Mutating a nanobody against a Hyphomonas formaldehyde-activating protein

The target was the glutathione-dependent formaldehyde-activating protein from Hyphomonas.

Target sequence: MAERMKGRCLCGAVQFEGTLKDGDEFGVCHCNTCQHWNGGPGMATEMVSMNISGESHLTWYSSSEWAERGFCAGCGSNLFYRLKENRDLYFVQVGCLDEPGRLTLAEHIFIEEMPGHYDFTGNAPRLTGAEFLARLQGE

Starting nanobody, numbered sequentially rather than by an antibody scheme: EVQLVESGGGLVQAGGSLRLSCAASGSISGVFMMGWYRQAPGKQRVVVASINYRGSLYYSNSVKGRFTISRDNAKNTVYLQMNSLKPEDTAVYYCWLLLRPDEGYWGQGTQVTVSS

The two are predicted to dock like this:
């Protein structure tokens, strides 16, 4: 059964609610662009059927031709990544969820780009960029 | 440098089927997402279907139940099986690939024409 989850930016001006697409799981992205945007790894889960209030405080940064990253203009909280052409699917920073502890770490991606000064506990798979592609089912 | 090569386009009668393929080559260090967009005459390019690194699928409402996206990891190839084609599916279909969340590439496009 799909779970609804609420979240907000630090100051509360942007609030949202949506359905967790992959159950209670999240991933950690160690790629350089996530590092530059977050000041650390990206920890995100996929959400759909999003309802967002306070959209006047939400700014979308066009990070590439095809993608945009959402943040609160008031407090600077980084909230969302989505494709410009697929605005129904959000990668949501799990730290902005009201109950982030309900989610379990499913995998690390771009592990080859993880800096040596931090690590994570646990046994979640640690995938290079090429390896997470191999998780897709064959044809 | 990454190159995307589409194939499988063509002319087909309404109700028919086509299978598009897109092979990615070059310096492929990983794939965050792959998919298909299309551009009908006089329209902007829109998403048709995508598959991300977790296997999560997306289909636009206009193609759900008729089109199936799939992937061959060993070949870095994505496929679009198009069934029950309609004249409104006529468009140039573009393969699309994201290496990283903010780094991606377009193919040259392949024409699909569905006659009534």
């Amino acid at each position: 059964m799909a779970e609804r989850m609420k979240g907000r930016c630090l100051c509360g001006a942007v609030q949202f609610e949506g359905t967790l697409k992959d159950g209670d799981e999240f991933g950690v992205c160690h790629c350089n662009t996530c590092q530059h945007w977050n000041g650390g790894p990206g920890m995100a889960t996929e959400m759909v059927s999003m309802n967002i209030s306070g959209e006047s405080h939400l700014t979308w940064y066009s990070s590439s031709e095809w993608a945009e990253r959402g943040f609160c203009a008031g407090c600077g909280s980084n909230l969302f990544y989505r494709l410009k052409e697929n605005r129904d699917l959000y990668f949501v920073q799990v730290g902005c969820l009201d109950e982030p502890g309900r989610l379990t770490l499913a995998e690390h991606i771009f592990i080859e780009e993880m800096p040596g000064h931090y690590d994570f506990t646990g046994n979640a798979p640690r995938l290079t960029g090429a390896e997470f592609l191999a998780r897709l089912q064959g044809e | 440098e990454v190159q995307l090569v589409e194939s499988g386009g063509g002319l087909v009668q309404a109700g028919g089927s086509l299978r598009l393929s897109c092979a990615a080559s070059g310096s492929i260090s990983g794939v965050f997402m792959m998919g298909w967009y299309r551009q009908a005459p006089g329209k902007q390019r829109v998403v048709v279907a995508s598959i991300n690194y977790r296997g999560s699928l997306y289909y636009s409402n206009s193609v759900k139940g008729r089109f199936t996206i799939s992937r061959d990891n060993a070949k870095n190839t994505v496929y679009l099986q198009m069934n029950s084609l309609k004249p409104e599916d006529t468009a140039v279909y573009y393969c699309w690939l994201l290496l990283r969340p903010d780094e991606g590439y377009w193919g040259q496009g392949t024409q699909v024409t569905v006659s009534s």

Every structure and binding effect described here was computed, and none was measured.

Round 1. G30S, in the binder's CDR1, was predicted to boost binding and became the baseline. Gly30 had only grazed target Gly129, Ala130 and Leu133, whereas serine rested against target Phe110, Gly129 and Phe132. The small side chain probably filled space that glycine had left empty.

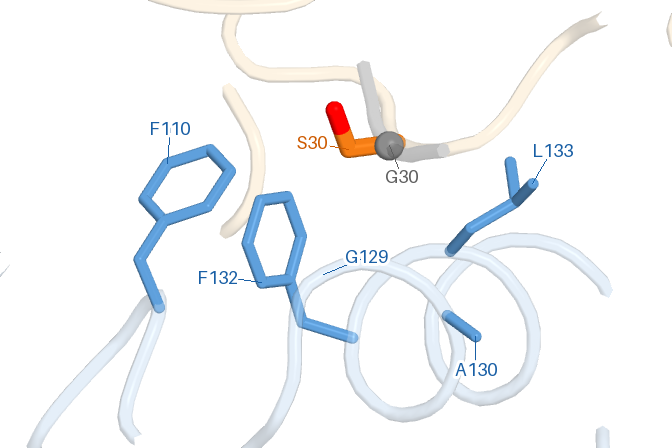
G30S near target Phe110, Gly129 and Phe132, with the old residue gray, the new one orange and target residues blue. These views use one predicted model apiece and draw its polar contacts as dashes; the text follows the consensus of the predictions, so the two can differ.

Round 2. With R100D in CDR3, predicted affinity fell sharply. Arg100 had leaned on target Phe110 and formed a salt bridge with target Glu113. Aspartate kept the first contact but lost the bridge, and its negative charge probably suited this acidic neighborhood poorly. Arginine stayed.

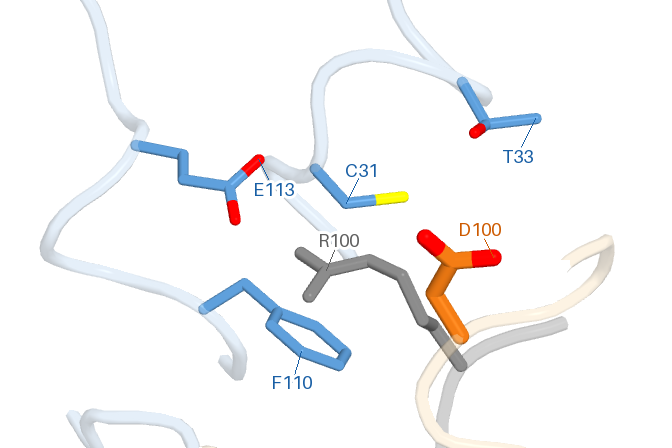
R100D with target Phe110 and Glu113.

Round 3. N52S+L99E raised predicted affinity, and both mutations were kept. In CDR2, Ser52 preserved asparagine's hydrogen bond to target Glu46, while Glu99, like leucine, hardly met target Phe110. Elsewhere, binder Arg100 gained a salt bridge to target Glu112, and binder Ser56 traded a hydrogen bond with target Lys21 for one with Glu46. The benefit may have been indirect, and neither mutation could be credited alone.

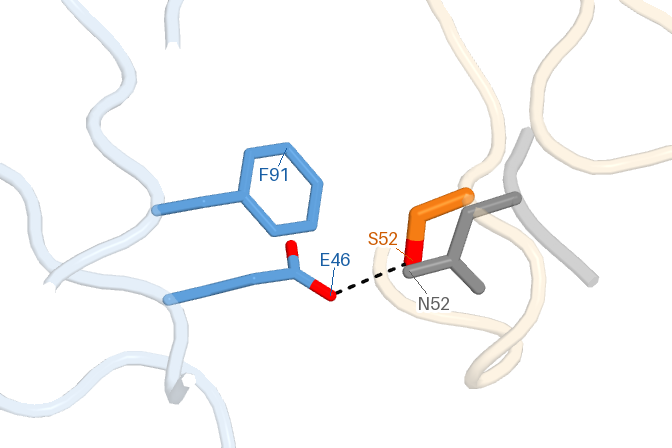
N52S beside target Glu46 and Phe91.

Round 4. Y53D was predicted to diminish binding and was dropped. Binder Tyr53 had lain against the hydrophobic target residues Ile109 and Phe132. Aspartate still reached both and added a backbone hydrogen bond to target Arg135, but it brought a negative charge close to target Glu46. Repulsion and the missing aromatic ring were plausible costs.

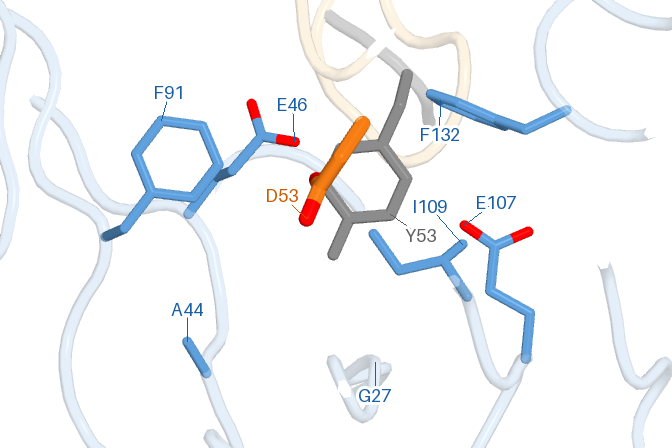
Y53D among target Glu46, Ile109 and Phe132.

Round 5. Predicted affinity fell steeply with V31I+P101I, leaving the baseline unchanged. Binder Val31 had made little contact, but Pro101 had nestled against target Cys31 and Tyr81, with a backbone hydrogen bond to the latter. The mutant could not be placed reliably on the target, so no new contacts explained the result. Losing proline's rigidity may have unsettled CDR3, though that change was not isolated.

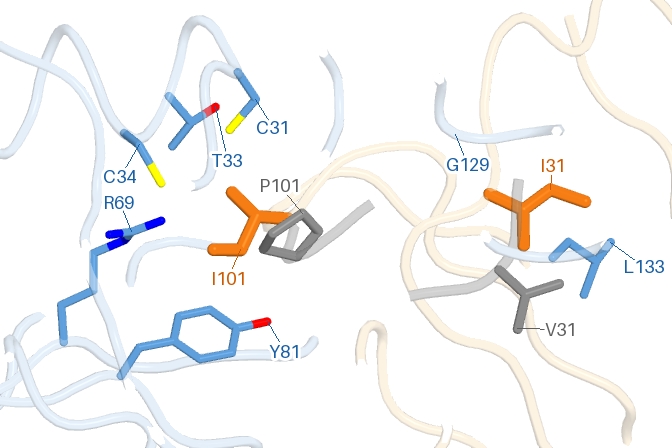
V31I+P101I with target Cys31, Tyr81 and Leu133.

Round 6. R100S lowered predicted affinity and was discarded. Serine still touched target Phe110 but gave up the salt bridges to target Glu112 and Glu113. That a neutral replacement also did worse suggested that arginine offered a useful attraction, beyond merely avoiding aspartate's repulsion.

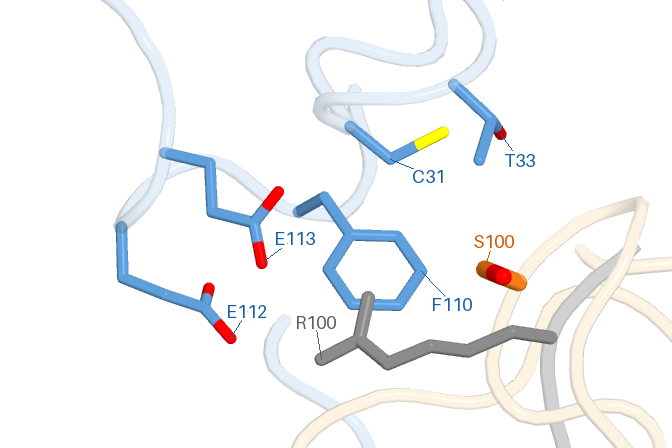
R100S near target Phe110, Glu112 and Glu113.

Round 7. L57S+Y58T, in CDR2, was predicted to boost binding and joined the baseline. Position 57 lost its backbone hydrogen bond to target Lys21. Thr58 stayed against target Leu89 but surrendered tyrosine's hydrogen bonds to target Asn86 and Asp88. These losses did not explain the gain, although new hydrophobic contacts may have helped: binder Phe32 met target Ile109, and binder Val47 met target Leu83.

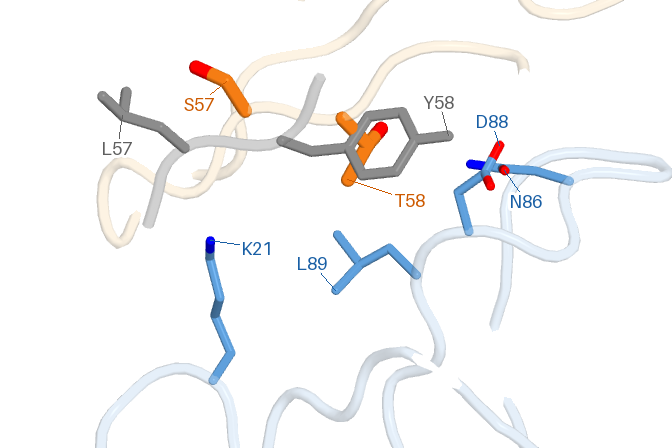
L57S+Y58T with target Lys21, Asn86, Asp88 and Leu89.

Round 8. With S50R, predicted affinity fell, so serine remained. Binder Ser50 had scarcely reached target Leu83, whereas arginine pressed against target Leu83 and Leu89 and hydrogen-bonded to Asn86. Lodging a large, charged group beside leucines may have cost more than it returned. Binder Arg100 also lost its bridge to target Glu112.

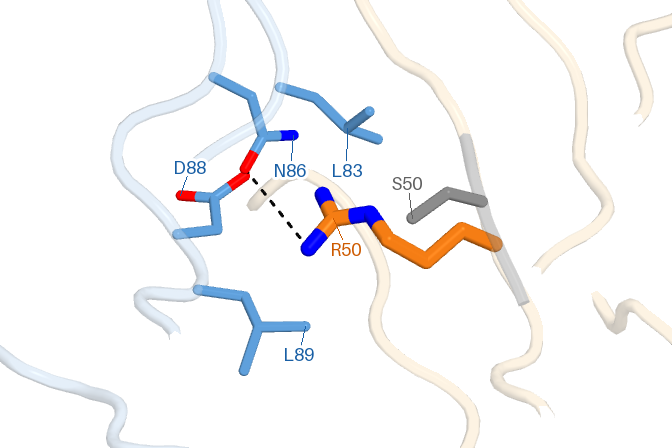
S50R beside target Leu83, Asn86 and Leu89.

Round 9. R54F+Y105F was predicted to diminish binding greatly and was set aside. Binder Arg54 had formed salt bridges with target Asp22, Glu25 and Glu107. Phenylalanine could make none of these and settled against target Phe26, Gly27 and Glu46. Position 105 only brushed target Trp66 either way, making the lost charge the likelier, though unproven, cause.

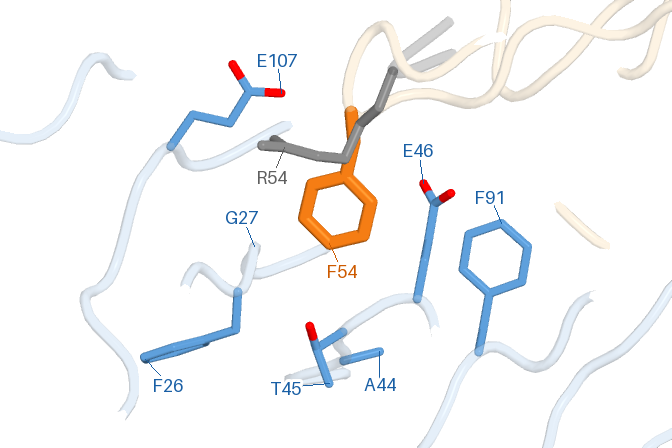
R54F near target Phe26, Gly27, Glu46 and Glu107.

Round 10. S52N+T58D reduced predicted affinity and was not kept. Binder Asn52 hydrogen-bonded to target Glu46 just as serine had, and Asp58 added contact with target Lys21 while staying on Leu89. An acid near target Asp88 may have been unfavorable, but the contacts offered no clear explanation.

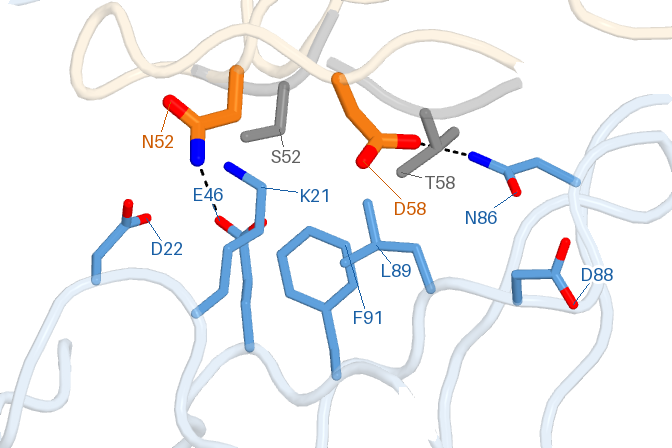
S52N+T58D with target Lys21, Glu46, Asp88 and Leu89.

Round 11. Predicted affinity rose with S56W, which entered the baseline. Binder Ser56 had touched target Lys21 and hydrogen-bonded to target Glu46. Tryptophan lay across target Lys21 and Asp22 and hydrogen-bonded to Asp22 instead. Its broad ring probably covered more of this loop while still offering a hydrogen-bond donor.

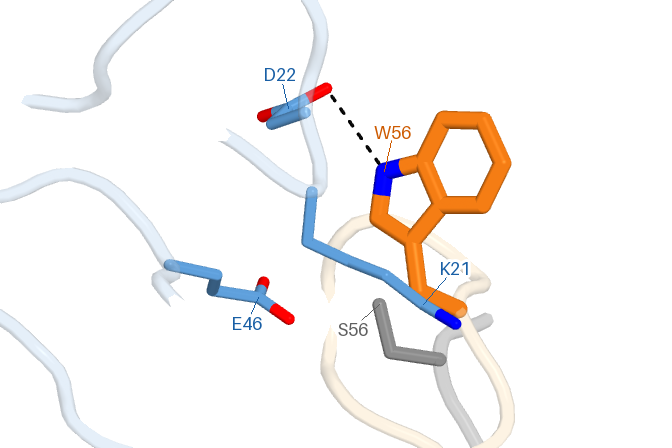
S56W beside target Lys21, Asp22 and Glu46.

Round 12. I28A+T58K brought a large fall in predicted affinity and was rejected. Shortening binder Ile28 removed its contact with target Leu133, while Lys58 met target Asn86 in place of threonine's partners, Asp88 and Leu89. The nanobody also shifted on the target, and binder Phe32 parted from target Phe91. Either mutation could have disturbed the fit.

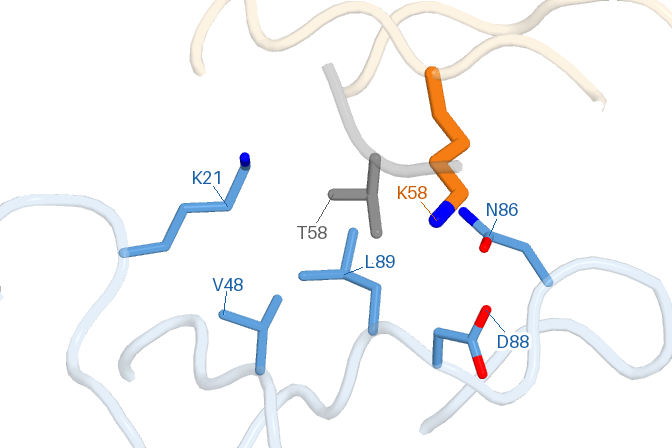
T58K among target Asn86, Asp88 and Leu89.

Round 13. T58E was predicted to diminish binding, and threonine stayed. Glutamate retained contact with target Asp88 and Leu89, reached target Val48 and formed a salt bridge with target Lys21. The extra contacts did not account for the decline. Perhaps partly burying a carboxylate beside another acid outweighed the new bridge.

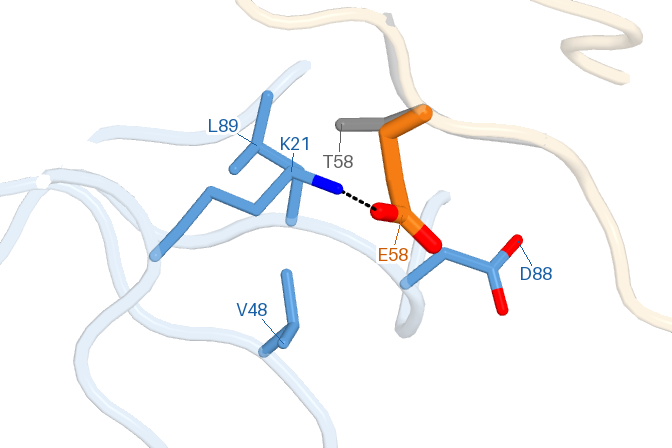
T58E with target Lys21, Val48, Asp88 and Leu89.

Round 14. With S29M+R100Y, predicted affinity fell far below the baseline, which stood. Binder Ser29 had only skimmed the target helix around Ala130, while Arg100 had bridged to target Glu112 and Glu113. No dependable model of the mutant complex emerged. Losing arginine's charge fitted the earlier results, but methionine's share remained unknown.

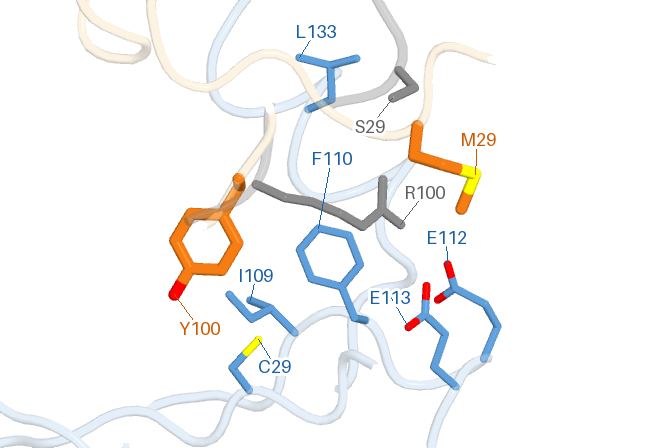
S29M+R100Y with target Phe110, Glu112, Glu113 and Leu133.

Round 15. S29R+S30L was predicted to diminish binding markedly and was dropped. Binder position 29 remained peripheral, and Leu30 added target Phe132 to serine's partners, Phe110 and Gly129. Farther away, binder Ser57 lost a backbone hydrogen bond to target Lys21, and binder Arg100 lost its bridge to target Glu112. Extra bulk in CDR1 may have strained the interface, but the local contacts explained little.

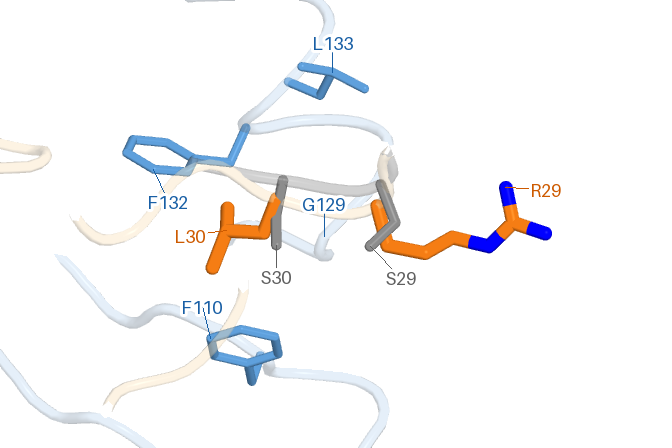
S29R+S30L near target Phe110, Gly129, Phe132 and Leu133.

Round 16. Predicted affinity fell sharply with L98A+Y105R, and neither mutation was retained. Binder position 98 still touched target Trp66, and position 105 still only grazed it. Alanine presumably covered less of that ring than leucine had, and binder Tyr37 lost its hydrogen bond to the same residue's backbone. The two mutations' effects could not be separated.

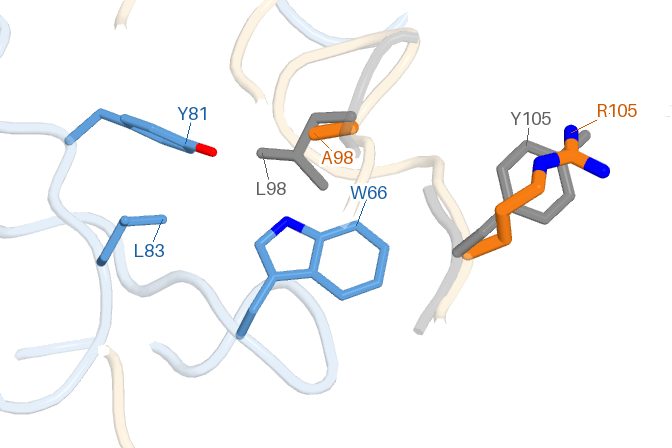
L98A+Y105R with target Trp66, Tyr81 and Leu83.

Round 17. R100K+G104S greatly lowered predicted affinity, so the baseline held. Lysine kept the contact with target Phe110 and the bridge to Glu113, and reached target Cys31 and Asn32, but lost the bridge to Glu112. Binder Ser104 pressed on target Trp66, which glycine had hardly touched, and the nanobody shifted. Lysine may have been a poor substitute for arginine's broad charged group, or serine may have crowded the loop.

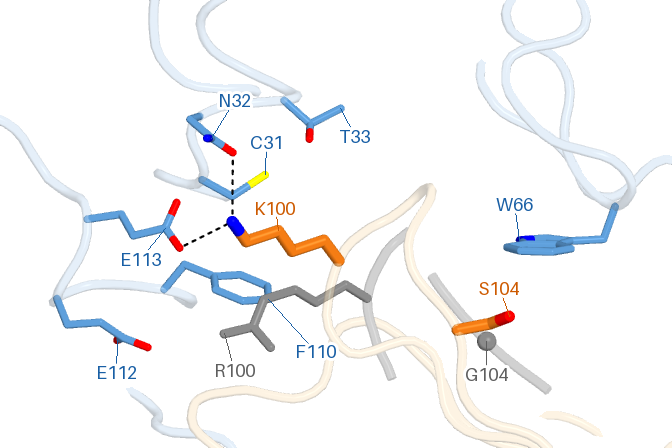
R100K+G104S with target Asn32, Trp66, Phe110, Glu112 and Glu113.

The best design was the baseline from round 11, carrying G30S+N52S+S56W+L57S+Y58T+L99E. Its predicted binding was far better than the starting nanobody's, and its interface was modelled with confidence.

Final sequence: EVQLVESGGGLVQAGGSLRLSCAASGSISSVFMMGWYRQAPGKQRVVVASISYRGWSTYSNSVKGRFTISRDNAKNTVYLQMNSLKPEDTAVYYCWLLERPDEGYWGQGTQVTVSS

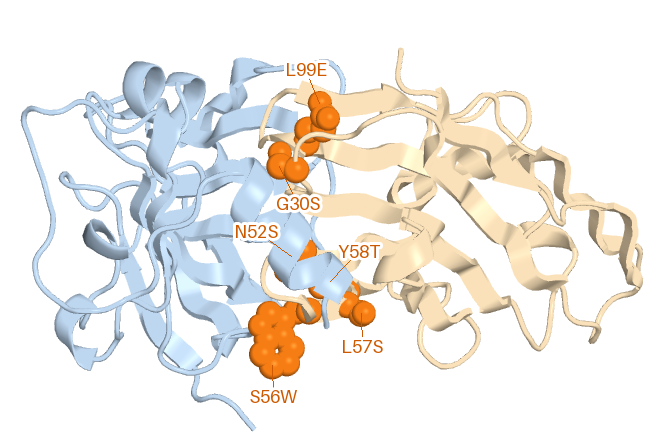
The final complex, with the target pale blue, the binder pale orange and side chains that differ from the start as orange spheres.

The predictions favored a binder that met the target's acidic patches with arginine: Arg100 against target Glu112 and Glu113 and, on less direct evidence, Arg54 against target Asp22, Glu25 and Glu107. They also favored aromatic rings in CDR2, with Tyr53 on target Ile109 and Phe132 and Trp56 over target Lys21 and Asp22. Small, neutral side chains suited binder positions 30, 50 and 58. Binder Ile28, Leu98 and Pro101 supplied nonpolar contacts, though each was changed only alongside another residue. Binder Phe32, Met33, Trp96 and Trp106 added packing, and Asp102 paired with target Arg69, but these were never varied.

The predictions disfavored removing Arg100, placing acids at binder positions 53 or 58, and putting a bulky charge at position 50. Paired mutations also cautioned against enlarging residues 29 and 30 or trimming residues 28 and 98. Above all, the favored designs preserved the arginine salt bridges and added packing where the chemistry appeared to match, since extra contacts alone did not reliably raise predicted affinity.